Designing a minibinder against a DUF309 domain-containing protein

Target, a DUF309 domain-containing protein from a Marinimicrobia bacterium: MLTNEEKVNHLFEAGRRLFNSGEYFDAHEEWEEMWSEFNLPDRLFVQGLIQVTVSLYHLLTGNLKGSRNLMGRAIDKLTRRGPNGGRWNPSQRGINSTTFIEEIERCAKEINRIDNPADFNWNLVPRLQSAEKNREEEQL

Starting binder: QRSAGARRRFLEEALRFLRRYVSEEEFREILRFLERFRRRSGDDDDDDEVEAILYLFLLSYVMETGNVSPEYREFRRRFRRRRRRRRRRRRQ

Backbone model:
């Protein structure tokens, strides 16, 4: 029998794996369950990740306007709603969140620039990488 | 199973939820997009994809309000069950 924390961690990792595989619909389902069914201390961070994912799915279906709207809302949560002056922990939930957010911002600029969803450069979409273990600088 | 009638009822319910969260202009824009999407396919099998797209429109607006009502949660559970059953059938 899993604790709530173990269930949450399982859902987060399942969503991460699916996101990194380009399975955006399935990824959002894992993270949506996490977001809606549990009391999360970083609820807005998870919501931001869901909105990135759903934005990318809308882009796949040809909905450029919906993609732009959601990506803008996601970036607000990921860059302005964190507890450290709007920022989230660089290793939030064990991912390299700083790099991911920077790359998603570039992705958002492309989504805003193009006139046709078919012109989107999918190589811009980052992976959710594990946090780098070389945080020796923080270890004094 | 009689999936055609169940699909129509499900889509009508999703649209009813959506009307709660969007302006009339936004609602018309969503309907125009879904119509364009269906024209590109011309295939009835794309109705599963239309259902998914409509669900994701709804999710987008529900998340912004923070209003995750018991009614919406029940709707979401039914959607997920429908999606799992369809995926199972395609694999046999």
């Amino acid at each position: 029998m899993l604790t709530n924390e173990e269930k949450v961690n399982h859902l987060f990792e399942a969503g991460r794996r699916l996101f990194n595989s380009g399975e955006y619909f399935d990824a959002h389902e894992e993270w949506e369950e996490m977001w809606s069914e549990f009391n999360l201390p970083d609820r807005l961070f998870v919501q931001g990740l869901i909105q990135v994912t759903v934005s990318l799915y809308h882009l796949l279906t040809g909905n450029l306007k919906g993609s732009r709207n959601l990506m803008g809302r996601a970036i607000d949560k990921l860059t302005r709603r964190g507890p450290n002056g709007g920022r989230w922990n660089p290793s939030q939930r064990g991912i390299n969140s700083t790099t991911f957010i920077e790359e998603i911002e570039r992705c958002a600029k492309e989504i805003n620039r193009i006139d046709n969803p078919a012109d989107f450069n999918w190589n811009l979409v980052p992976r959710l990488q594990s946090a780098e273990k070389n945080r020796e600088e923080e270890q004094l | 199973q009689r999936s055609a009638g169940a699909r129509r009822r499900f889509l009508e319910e999703a649209l009813r939820f959506l009307r709660r969260y969007v302006s009339e202009e936004e609602f018309r824009e969503i309907l125009r997009f879904l119509e364009r999407f269906r024209r590109r396919s011309g295939d009835d099998d794309d109705d599963d994809e239309v259902e998914a797209i409509l669900y994701l429109f709804l999710l987008s607006y529900v998340m912004e309000t923070g209003n995750v009502s018991p009614e919406y949660r029940e709707f979401r559970r039914r959607f997920r069950r429908r999606r799992r059953r369809r995926r199972r059938r395609r694999r046999q």

However plausible, the structures and binding effects described here are computed, not measured.

1. Do aspartate in place of the binder's Met63 and lysine in place of its Arg76 damage the interface? Prediction: Yes, binding likely suffers. Met63 lies against target Trp35, Gln47 and Ile50, a largely nonpolar patch that probably disfavors a charge, while Arg76 pairs with target Glu32 and Glu37. The variant cannot be placed reliably, so its contacts are unknown, and the starting binder remains the working design.

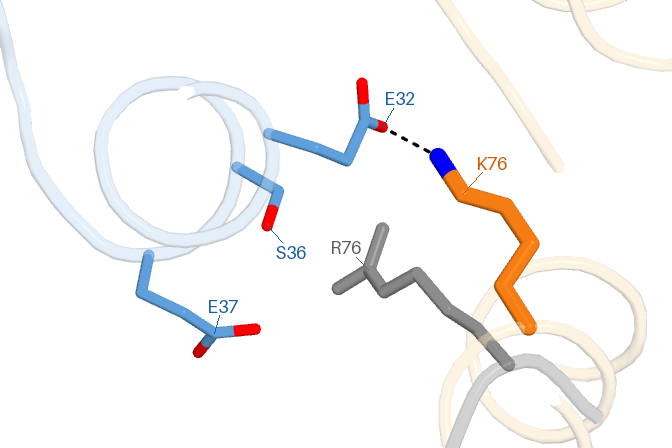
Lysine (orange) in place of Arg76 (gray), with target Glu32, Ser36 and Glu37 (blue). These views use one predicted model apiece and draw its polar contacts as dashes; the text goes by what most predictions agree on, which may be fewer bonds.

2. Is the interaction reinforced by phenylalanine in place of Arg76? Prediction: Yes, likely reinforced. The ring rests on target Glu32, giving up arginine's salt bridges and its hydrogen bond to target Ser36. Binder Arg77 and Arg80 now pair with target Glu37, which may compensate. This becomes the working design.

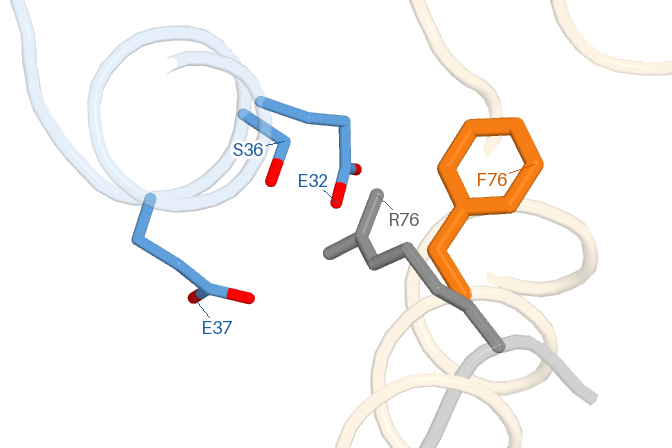
Phenylalanine in place of Arg76, with target Glu32, Ser36 and Glu37.

3. Does the variant with lysine in place of Arg73 and histidine in place of Arg84 gain or lose affinity? Prediction: It loses affinity. On the binder's fourth helix, Lys73 still bonds to the backbone of target Ser36 but leaves Glu37. His84 loses the salt bridge to target Glu33, as suits a shorter, mostly neutral side chain.

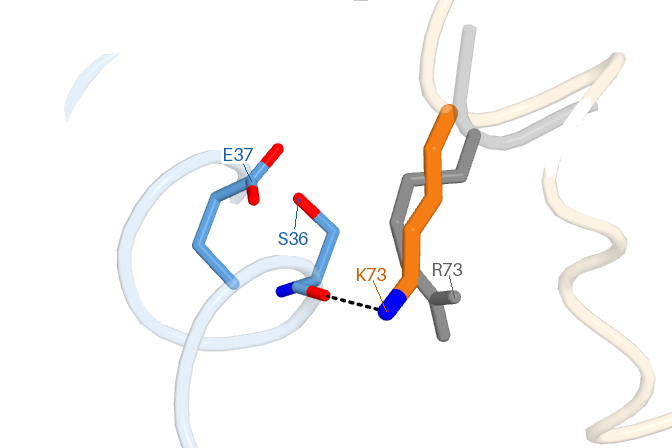
Lysine in place of Arg73, with target Ser36 and Glu37.

4. With arginine in place of Leu56 and methionine in place of Arg87, would you call the binder stronger or weaker? Prediction: Much weaker, with no dependable binding arrangement. Leu56, on the third helix, sits among target Phe25, His28, Val54 and Tyr57, where burying a charge is probably costly. Methionine also cannot reproduce Arg87's salt bridges to target Asp26 and Glu29.

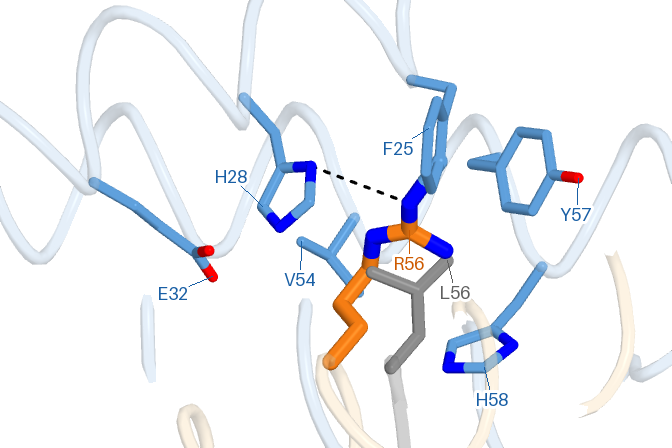
Arginine in place of Leu56, with target Phe25, His28, Val54 and Tyr57.

5. How would lysine in place of Arg87 change the interaction? Prediction: Probably very little. Lysine keeps the salt bridge to target Asp26 and drops that to Glu29, suggesting that either positive side chain serves here. The working design keeps arginine.

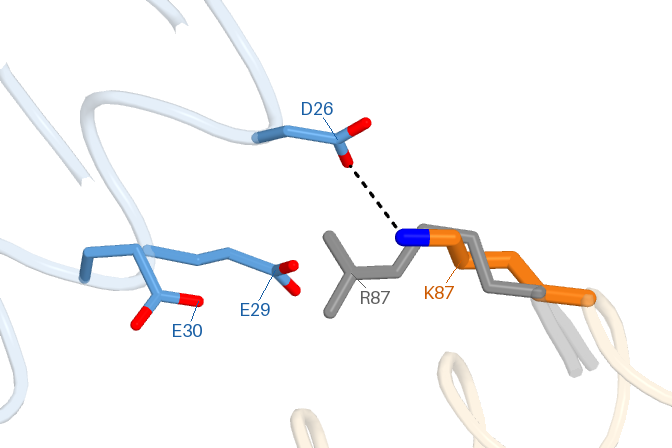
Lysine in place of Arg87, with target Asp26, Glu29 and Glu30.

6. Suppose the binder has tryptophan in place of Phe33 and leucine in place of Phe76. What happens to binding? Prediction: It probably weakens. On the second helix, Trp33 keeps target Thr61 and Asn63 but loses Gly62, while Leu76 still meets target Glu32. Phenylalanine's shape may fit better at either site.

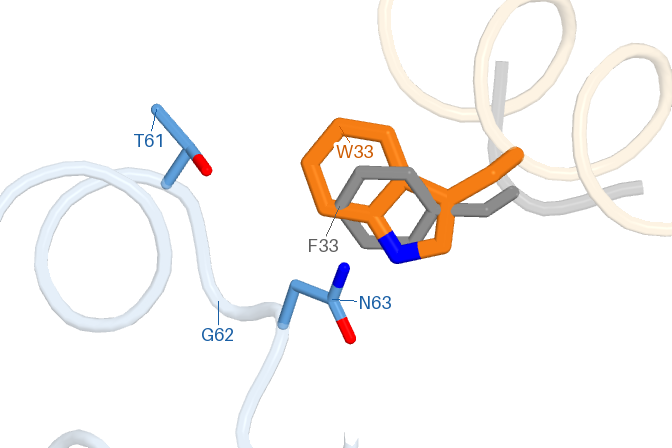
Tryptophan in place of Phe33, with target Thr61, Gly62 and Asn63.

7. Is the interface harmed by leucine in place of Met63, histidine in place of Phe76 and asparagine in place of Arg77? Prediction: Yes, binding likely suffers badly. The modelled complex is too uncertain to show new contacts. Branched leucine may fit less well than flexible methionine beside target Trp35, histidine is more polar than phenylalanine, and asparagine lacks the charge that pairs with target Glu37.

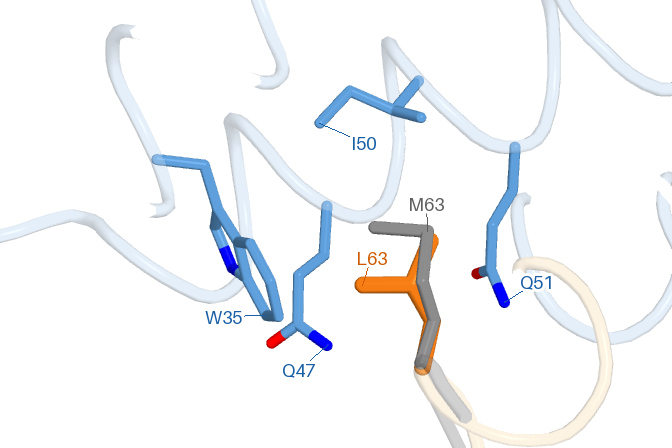
Leucine in place of Met63, with target Trp35, Gln47, Ile50 and Gln51.

8. Is binding reinforced by isoleucine in place of Arg36, methionine in place of Leu56 and glycine in place of Ser60? Prediction: No, likely severely undermined. Position 36 has no lasting contact either way, and Met56 keeps leucine's partners while adding target His58. Gly60 only grazes target Leu70, where serine rests, and binder Tyr55 loses its hydrogen bond to target Glu32. Glycine may also loosen the third helix.

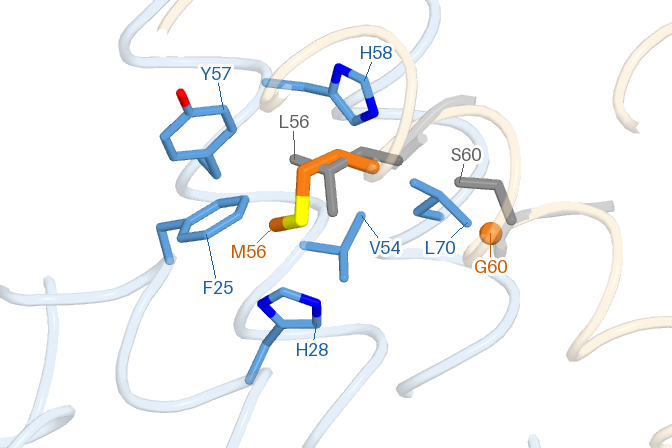
Methionine in place of Leu56 and glycine in place of Ser60, with target Phe25, His58 and Leu70.

9. Can you tell whether methionine in place of Ala52 and alanine in place of Leu56 raise or lower affinity? Prediction: The variant gains affinity. Ala56 touches only target Tyr57, but Met52 spans target Phe25 and Tyr57, and binder Tyr55 settles against target Phe25 and His28. Moving bulk one helical turn may improve the fit. Both substitutions enter the working design.

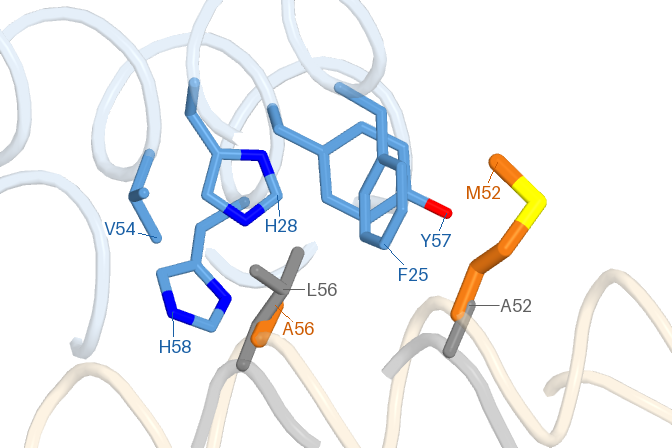
Methionine in place of Ala52 and alanine in place of Leu56, with target Phe25, His28 and Tyr57.

10. Given serine in place of Ala56, lysine in place of Leu59 and proline in place of Arg80, is the binder stronger or weaker? Prediction: Far weaker, and its position on the target is uncertain. Leu59's nonpolar surface against target His28 and Glu32 is replaced, as is Arg80's charge facing target Glu32, Glu33 and Glu37. Proline may also disrupt the fourth helix.

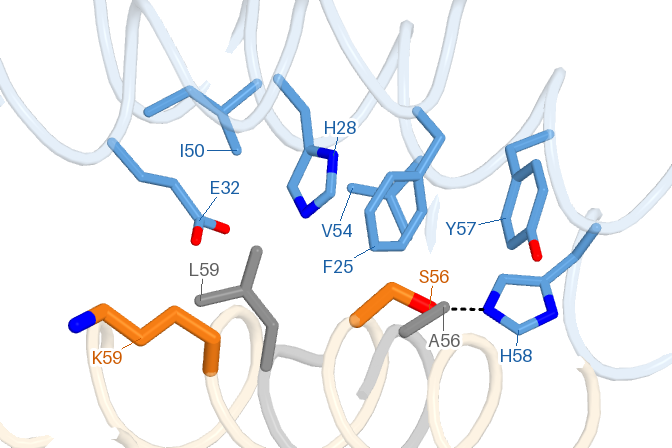
Serine in place of Ala56 and lysine in place of Leu59, with target His28, Glu32 and Tyr57.

11. How would asparagine in place of Phe33 and tyrosine in place of Ala56 alter the interaction? Prediction: They would greatly weaken it. Asn33 retains only target Asn63. Tyr56 regains leucine's former partners and hydrogen-bonds to target His28, yet binder Ile53, Tyr55 and Phe57 each lose packing, so the large ring may displace its neighbors.

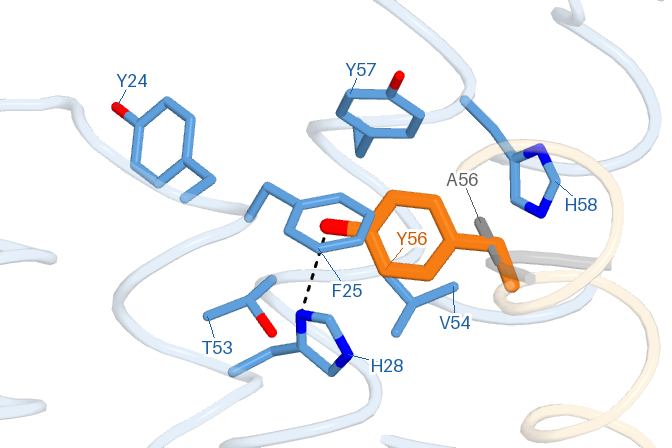
Tyrosine in place of Ala56, with target Phe25, His28, Val54 and Tyr57.

12. Suppose we put phenylalanine in place of Ala56 and arginine in place of Glu64. What becomes of binding? Prediction: It probably weakens sharply. Phe56 reaches target Phe25, His28, Val54 and Tyr57, but Glu64's salt bridge to the target's Arg73 gives way to like charges close together. Repulsion is a plausible cause, though crowding at 56 may contribute.

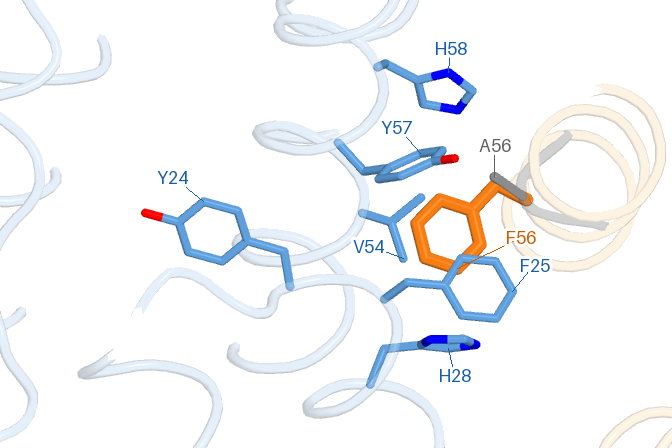
Phenylalanine in place of Ala56, with target Phe25, His28, Val54 and Tyr57.

13. Do leucine in place of Glu49, serine in place of Met52 and isoleucine in place of Arg83 damage the interface? Prediction: Yes, likely a great deal. Position 49 stays marginal, Ser52 no longer reaches target Tyr57, and Ile83 keeps its packing but forfeits salt bridges to target Asp26 and Glu29. Binder Ser60's hydrogen bond to target His58 also disappears. Lost reach and lost charge may both matter.

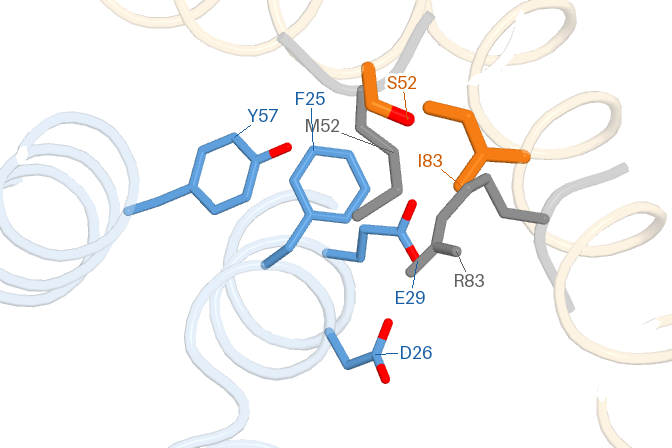
Isoleucine in place of Arg83 and serine in place of Met52, with target Phe25, Asp26, Glu29 and Tyr57.

14. Is the interaction strengthened by methionine in place of Glu49 and leucine in place of Arg77? Prediction: No, likely heavily undermined. Position 49 still just brushes target Tyr57, while Leu77 loses the salt bridge to target Glu37. Binder Val68 and Arg73 also let go of target Trp35, Ser36 and Glu37, suggesting that Arg77 helps secure this region.

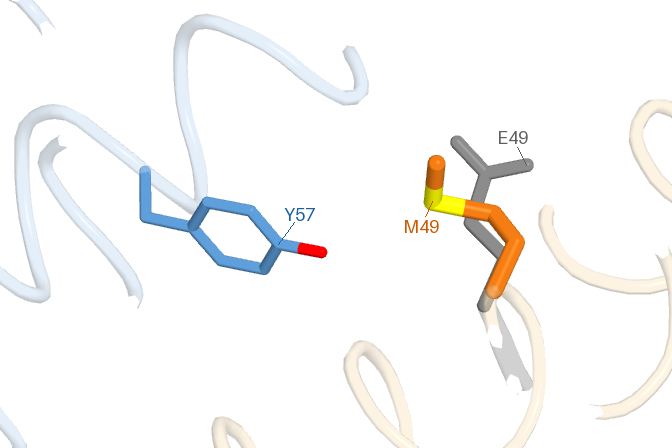
Methionine in place of Glu49, with target Tyr57.

15. Is affinity gained or lost with asparagine in place of Tyr55, leucine in place of Val68 and lysine in place of Arg73? Prediction: It is gained. Asn55 keeps target Phe25 but loses His28 and Glu32. Leu68, in a loop, meets target Trp35 as valine does, and Lys73 holds target Ser36 but not Glu37. These contacts do not explain the gain. All three substitutions join the working design.

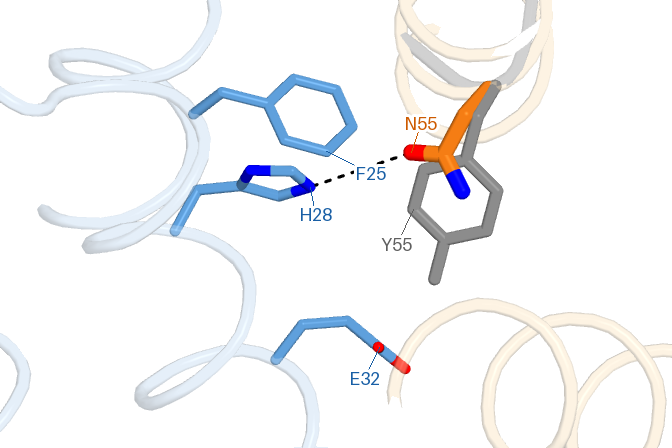
Asparagine in place of Tyr55, with target Phe25, His28 and Glu32.

16. Would histidine in place of Phe33, serine in place of Ile53 and lysine in place of Arg84 make a stronger or weaker binder? Prediction: Weaker. His33 and Ser53 both lose target Thr61, and Lys84 fails to maintain the salt bridges to target Glu30 and Glu33. Nonpolar packing and arginine's reach may both be missed.

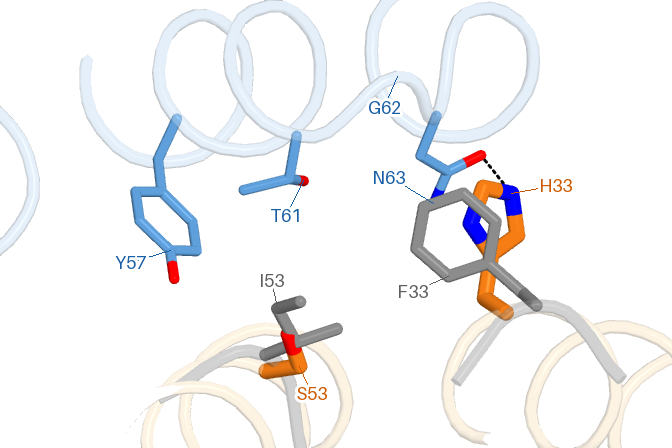
Histidine in place of Phe33 and serine in place of Ile53, with target Tyr57, Thr61, Gly62 and Asn63.

17. How would asparagine in place of both Met52 and Phe57, with histidine in place of Arg80, change the interaction? Prediction: They would weaken it greatly. Asn52 loses target Tyr57, and Asn57 leaves target Asn63 and scarcely reaches His58. His80 hydrogen-bonds to target Glu29, probably a poor exchange for salt bridges to Glu32, Glu33 and Glu37.

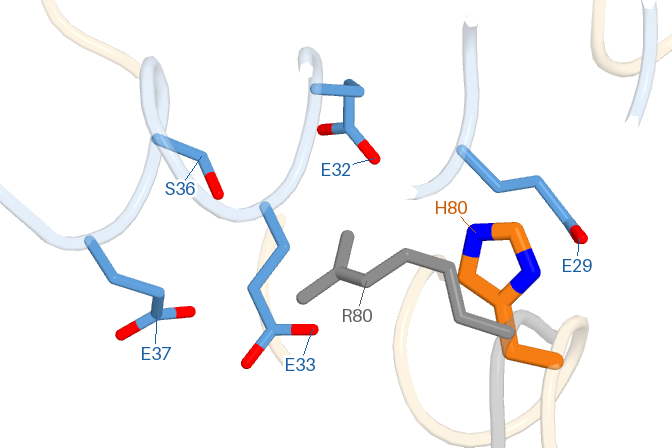
Histidine in place of Arg80, with target Glu29, Glu32, Glu33 and Glu37.

The best design is variant 15, which carries Met52, Asn55, Ala56, Leu68, Lys73 and Phe76. Its interface is modelled with confidence, and it is predicted to bind far better than the starting binder.

Its sequence: QRSAGARRRFLEEALRFLRRYVSEEEFREILRFLERFRRRSGDDDDDDEVEMILNAFLLSYVMETGNLSPEYKEFFRRFRRRRRRRRRRRRQ

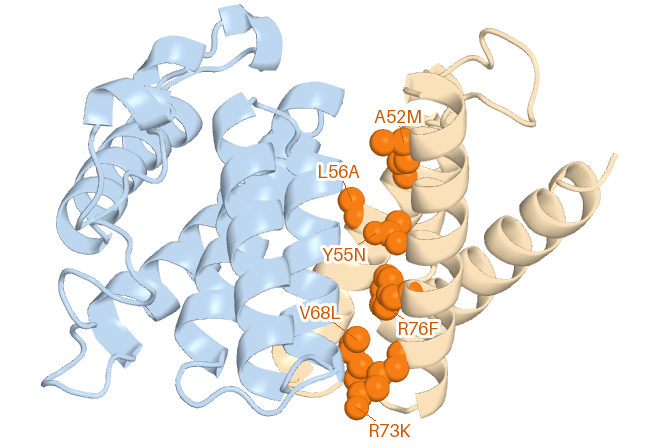
The final complex, with the target pale blue, the binder pale orange and side chains that differ from the start as orange spheres.

What, then, does this target want? Along the binder's third helix, the predictions favor well-placed nonpolar bulk: long Met52 with small Ala56 by target Phe25 and Tyr57, Phe57 against target His58, and Met63 beside target Trp35 and Ile50. Binder Phe33 and Ile53 cover target Thr61, while acidic Glu64 faces the target's Arg73 and Lys77.

Along the fourth helix, they favor arginines at 77, 80, 83 and 84, and arginine or lysine at 87, opposite the target's acidic stretch from Asp26 to Glu37. Among these charges, binder position 76 prefers phenylalanine, the only gain traced to a single substitution. Most other preferences are inferred from combined changes, which argue against charge at 56 or 63, large rings at 56, a positive residue at 64, glycine or proline within the contacting helices, and removing the arginines that meet the acidic stretch at 77, 80, 83 and 84.